# A minibinder against a Glycomyces pentapeptide repeat protein

The target was a pentapeptide repeat-containing protein from Glycomyces.

Target sequence: MRFRKIDDERSMRRPAIEAESLEAIEDELDYDFELSDRVLKGDIWAGGSGDGVLEQSSISDADLSGTVLSPFEAVDVTVDHSVLSNGRWERLTARRLEITGSQLVGWQAQFALASDVYVADCRADFAGISIGKAKGPVVFERCRFQNASFLGDFSKAIFIDCSFPGADFSRVANAKGCDMRRSTLAGITGLMSLRGTLITADQAVDLAGELATAAGFTLA

Starting binder sequence: MNVPYQVYKKFDIDNFNQEELQLMKKLFQSPRDKEIESKIEAFLESGGSVEDLKKFLRKNFGQ

Folding the sequences together gives this model.
């Protein structure tokens, strides 16, 4: 099992993929797929609809924009340098999923289960991220979440070097253990739903006005 | 069809105010509506301005 170090005390599992044995996916997106040891490139899935299981596979330099995947199970999957924008991934079961260097503008990801999910170097403006059950770390690193929406269980979420201008956390149900200590929090809404989130003292000073308003004070 | 993303790419959202950004959010997060998407596509093909787009969004997603 390969690991990614999150910080001095925490790590997460990485996708287990046999890179030398990957075969190209050459068929368009369809229903009831069960794909293992595959690589998807290019645009053959763009705008498609389907459901199924992808395991031990790579999505690389691919256009998956506008895809509707419902349900979708991703186990040991990497996505890199791809476009997921305006996709709707519903009843998503993700175990050891990495998404890096990708466009997530307007991506609607409804994780029924998330375990060891790593998202990095992504633009996720207007994205909707929902987590029903978090069974392992869910880490976002160097992502922009302008006007994104967050819903559900973020108790295992860690945000590193992210920004959240206009992001809405009001529908987060559980933030106890969520770690935002290494991110820029200016512009966040729904702060009362982030009870239990780890922040630094400097962040609390920077957010004093927003925190006071969330606590019911009127600023003059 | 990826109409909301076409809108995002064509126009510089960094110059949108908060009301306009909320309209863009509704465009991405609302259920897909083929009639509305078809109207947006026709608008984009006609070469409409940023201000015309903002008016269109207010009409279809405002209130």

All structures and outcomes here were predicted by computer, and none was tested experimentally.

## The first helix and the patch around F126

The first mutant changed Y to N at position 8, and predicted affinity fell sharply relative to the template (the best design so far, here the starting binder). Y8, in the binder's first helix, had rested against target V105, D125 and F126 and hydrogen-bonded to R123 and D125. The mutant could not be placed reliably, probably because asparagine lacks the reach and ring surface of tyrosine.

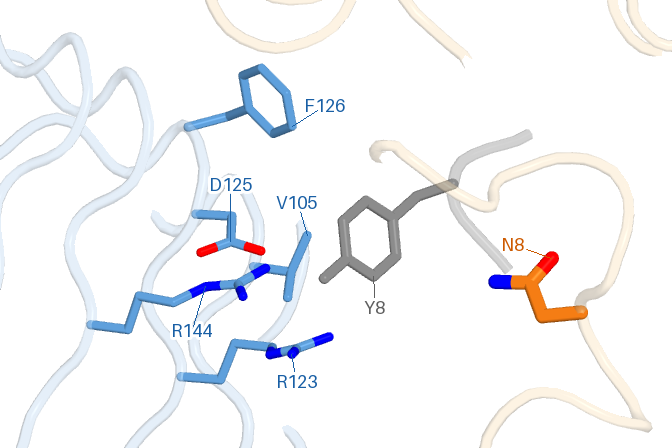
Y to N at position 8, overlaid on the template's pose near target V105, R123, D125 and F126, with the old side chain gray, the new one orange and target residues blue. Here and below, any dashes link polar atoms that lie close in one sampled model; the text follows the consensus of the predictions, so the two can differ.

It seemed that Y to W at position 8 left predicted affinity lower, though less drastically than asparagine had. The binding mode was again uncertain. Tryptophan may have preserved some aromatic packing, but it has no hydroxyl to offer target R123 and D125.

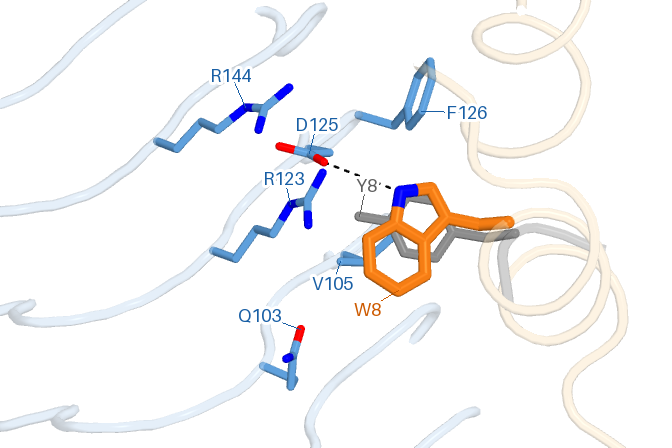
Y to W at position 8, with target V105, R123, D125 and F126.

Swapping M to R at position 1 and I to R at position 13 gave a much weaker predicted binder. Both were loop residues: M1 had only grazed target N86, while I13 lay against F126. No dependable pose emerged. A positive charge at position 13 may have suited neither that ring nor the nearby target R144, but the mutations were not tested separately.

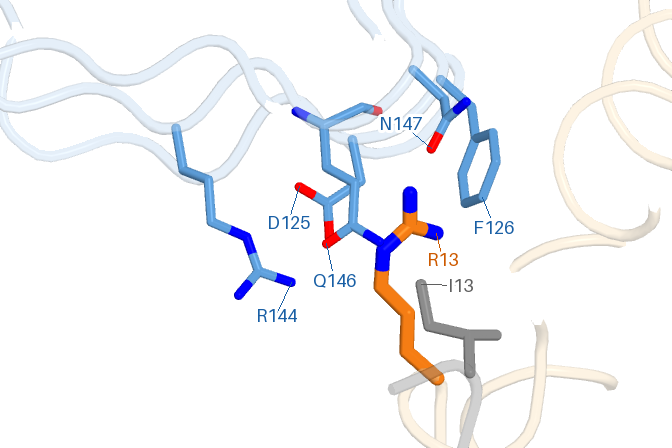
I to R at position 13, overlaid on the template's pose near target F126 and R144.

The mutant with M to R at position 24 and Q to P at position 29 looked like a large step backward in predicted binding. In the second helix, M24 had touched target F126, and Q29 had hydrogen-bonded to the F126 backbone and to S149. Arginine brings charge to a nonpolar contact, while proline lacks glutamine's amide and can distort a helix. Either could explain why the mutant found no convincing pose.

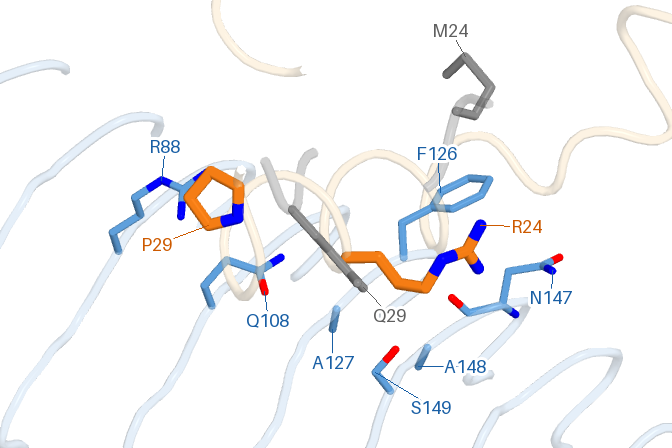
M to R at position 24 and Q to P at position 29, overlaid on the template's pose near target F126 and S149.

Changing K to M at position 25 greatly lowered predicted affinity. K25, also in the second helix, had leaned on target F126, hydrogen-bonded to S149 and formed a salt bridge with D168. Methionine offers a similar flexible chain without the charged tip, so the loss of those polar bonds may account for the mutant's uncertain placement.

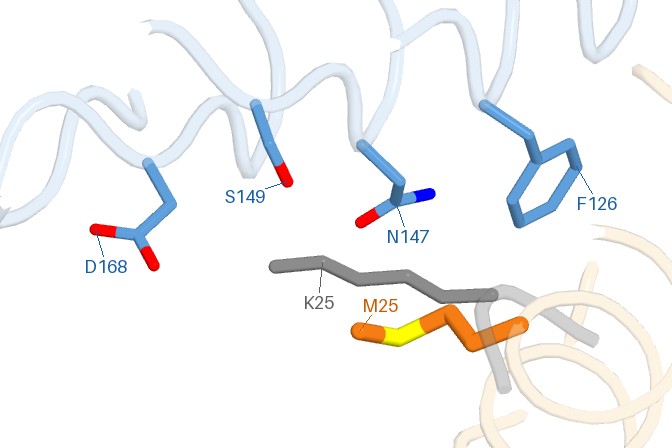
K to M at position 25, with target F126, S149 and D168.

## The surface around V105, N86 and R88

Together, R to F at position 32 and E to P at position 37 appeared to leave predicted affinity about where it was. The binder's loop residue R32 had sat near the like charge of target R88. F32 removed that pairing but made no lasting contact, and position 37, in the third helix, made none before or after. Binder Q18 gained a hydrogen bond to target N147, while the backbones of F28 and S30 lost theirs to R88. These changes may have offset one another, and the template was retained.

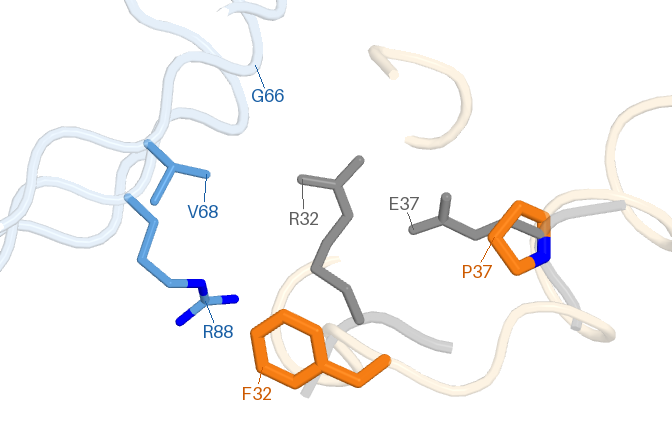
R to F at position 32 and E to P at position 37, with target G66, V68 and R88.

With K in place of Y at position 5, the binder was predicted to be weaker. From the first helix, Y5 had covered target V83, S85 and V105. A narrow, charged lysine is probably a poor cover for these valines, and the mutant had no trustworthy pose.

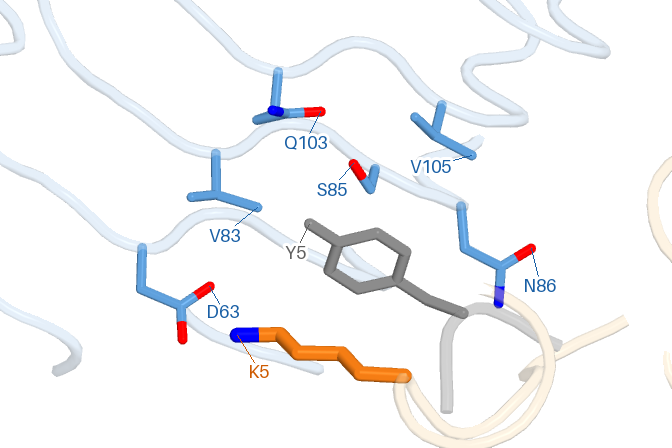
Y to K at position 5, overlaid on the template's pose near target V83, S85 and V105.

The mutant with N to S at position 2 and R to H at position 32 looked like a large improvement in predicted binding and became the template. N2, in the N-terminal loop, had hydrogen-bonded to target S65 and N86. The smaller S2 kept bonds to both, using its backbone for S65, and also nestled against them. H32 lay against N86 and bonded to its backbone, replacing the likely repulsion from R88.

Elsewhere, the backbone of binder M1 bonded to target D63, Y5 reached Q103 and Q18 bonded to N147, although the F28 and S30 backbone bonds to R88 were lost. Both mutations were carried forward, and neither could be credited alone.

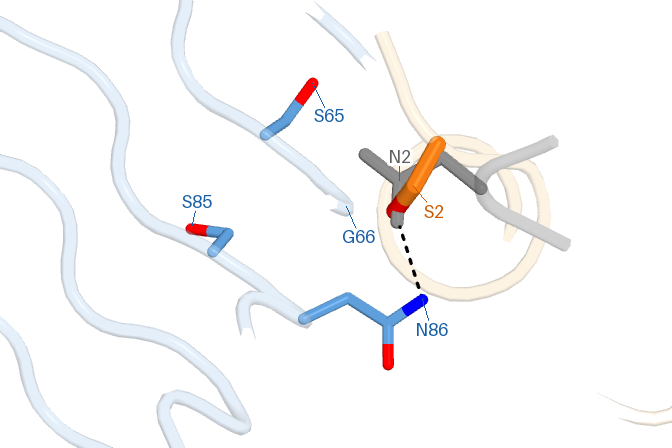
N to S at position 2, with target S65, G66, S85 and N86.

## The binder's first helical turn and connecting loop

Changing V to P at position 3 raised predicted affinity, and the mutation was kept. Neither residue made steady contact with the target, so contacts did not explain the gain. Proline is often favorable at the start of a helix and may have steadied this segment.

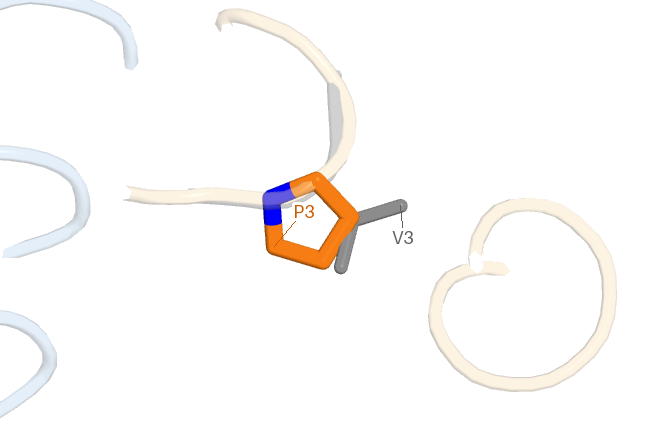
V to P at position 3, with no target residue close enough to be drawn.

Replacing N with L at position 15 also appeared to leave predicted affinity higher, and this mutant became the template. The position, in the loop between the first two helices, did not engage the target with either side chain. Farther along the binder, however, P31 gained contact with target V68 and R88, and H32 bonded to the G47 backbone. The effect was presumably indirect, perhaps through a shift in how the helices sat.

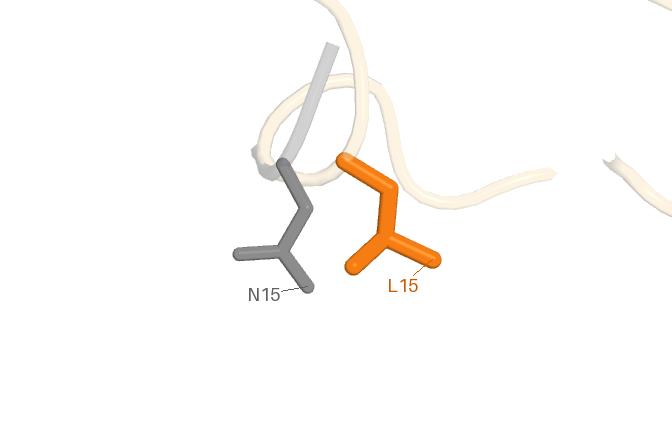
N to L at position 15, with no target residue close enough to be drawn.

## The aromatic contacts and their neighbors

Swapping F to S at position 28 produced a far weaker predicted binder. From the second helix, F28 had spanned target N86, V105, G106 and F126. Serine would leave most of that space empty, which probably explains why no reliable complex was modelled.

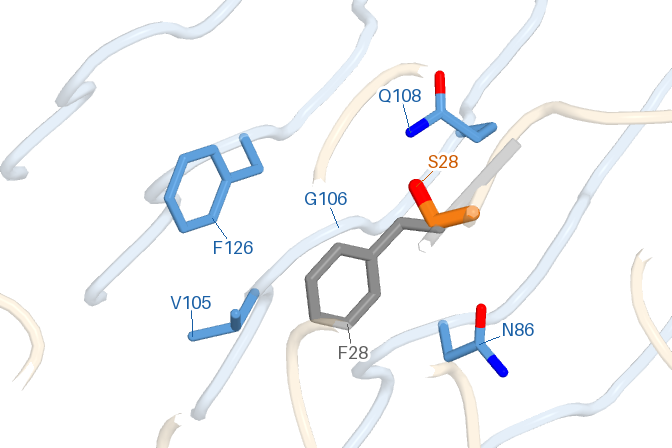
F to S at position 28, overlaid on the template's pose near target N86, V105, G106 and F126.

The mutant with Y to F at position 5 looked like a major setback for predicted binding. F5 still covered target V83, S85 and V105 but lost the packing and hydrogen bond that Y5 now made with Q103. Binder Q29, P31 and H32 also lost contacts with target R88, V68 and the G47 backbone, respectively. Taken with the lysine mutant, this suggested that the site needed both the ring and its hydroxyl.

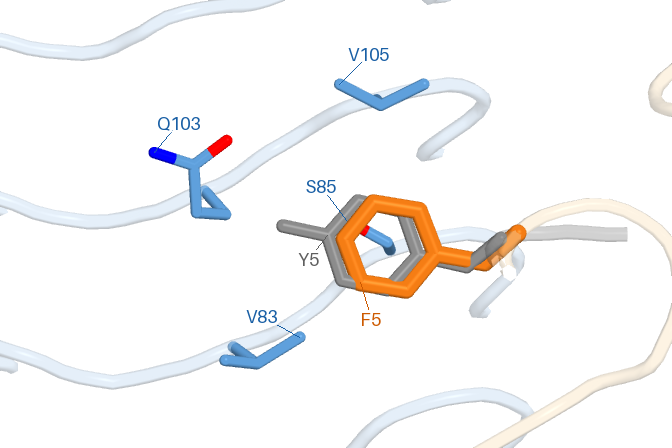
Y to F at position 5, with target V83, S85, Q103 and V105.

Changing S to L at position 30 kept predicted affinity essentially unchanged. In the loop after the second helix, S30 had only brushed target R88. L30 bonded to it through the backbone, while Q29 lost its equivalent bond. Binder D14 gained a salt bridge with target R144 and H32 gained contacts with G66 and N86, but S2 packing against N86 and the Q18 bond to N147 disappeared. The exchange was apparently even, and S30 stayed.

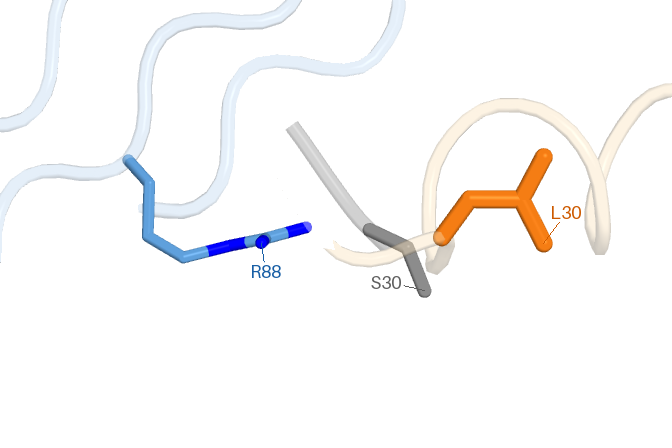
S to L at position 30, with target R88.

It appeared that K to L at position 25 left predicted affinity much lower. Leucine still touched target F126 but could not reproduce the hydrogen bonds that K25 made in this template to S149 and the N147 backbone. As with methionine, a nonpolar chain seemed insufficient without the amino group.

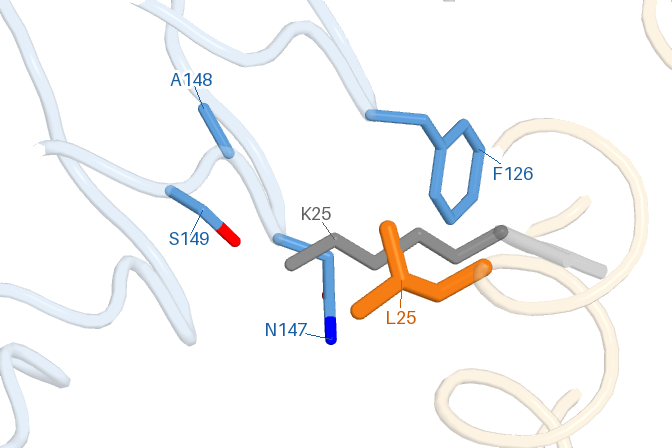
K to L at position 25, with target F126, N147 and S149.

With F replacing L at position 21, the binder ended up much weaker in the prediction. L21, in the second helix, had fitted against target F126 and N147. The mutant's placement was uncertain, possibly because the larger, rigid ring crowded a space suited to leucine.

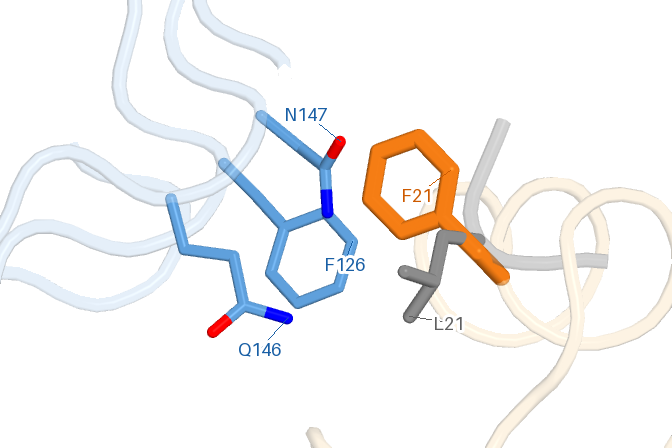
L to F at position 21, with target F126, Q146 and N147.

## The N-terminal loop against S65 and N86

The mutant with S to Q at position 2 looked like a steep decline in predicted binding and yielded no credible pose. S2 had been tucked against target S65 and N86, bonding to both. Glutamine can also form hydrogen bonds, but its length may have prevented such a close approach.

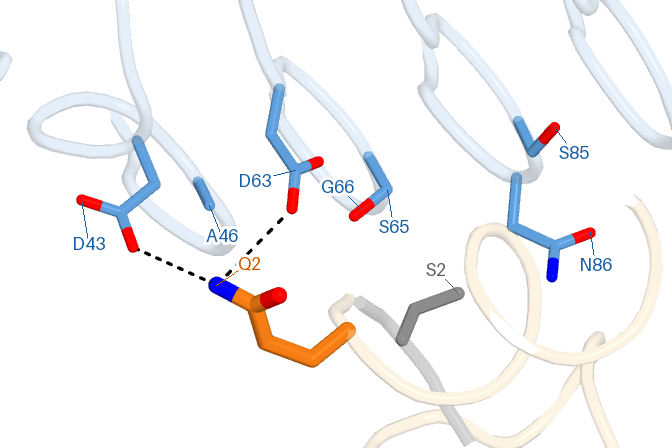
S to Q at position 2, with target S65, S85 and N86.

Combining S to T at position 2 with P to H at position 4 greatly lowered predicted affinity. T2 still touched target N86 but lost its hydrogen bond there and all contact with S65. H4, in the first helix, met N86 as proline had. Binder D14 gained a salt bridge with target R144, while Q18, L21 and K25 lost contacts with N147. Threonine's extra methyl group or the loss of proline's rigidity could have been responsible.

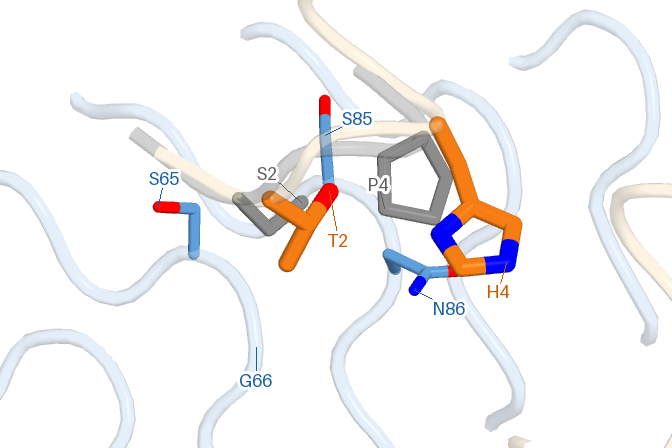
S to T at position 2 and P to H at position 4, with target S65 and N86.

## What the target wants from a binder

The best design carried N to S at position 2, V to P at position 3, N to L at position 15 and R to H at position 32. It had a confidently modelled interface and was predicted to bind far better than the starting binder.

Final binder sequence: MSPPYQVYKKFDIDLFNQEELQLMKKLFQSPHDKEIESKIEAFLESGGSVEDLKKFLRKNFGQ

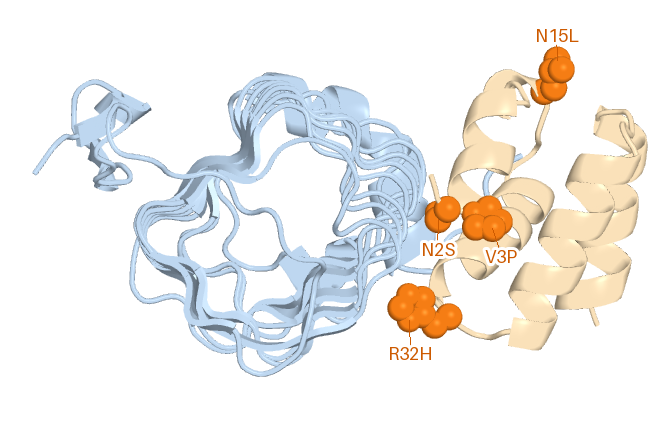
The whole final complex, with the target pale blue, the binder pale orange and the side chains that differ from the start as orange spheres.

The predictions favored an aromatic core of binder Y5, Y8 and F28 around target V105 and F126. Both tyrosines appeared to need their hydroxyls, Y5 for target Q103 and Y8 for R123 and D125. Around F126, the preferred binder residues were a moderately sized leucine at 21 and a lysine at 25 able to bond to S149. Nonpolar I13 and M24 were also retained, though each was changed only alongside another mutation.

At the edges, the predictions favored a small serine at binder position 2 against target S65 and N86, together with histidine at 32, which in the final model touched V68 and bonded to S49 and the G47 and G66 backbones. Away from the target, P3 and L15 helped. The changes to avoid, by these predictions, were removing the core rings or their hydroxyls, making position 25 purely nonpolar, and adding bulk at positions 2, 8 or 21.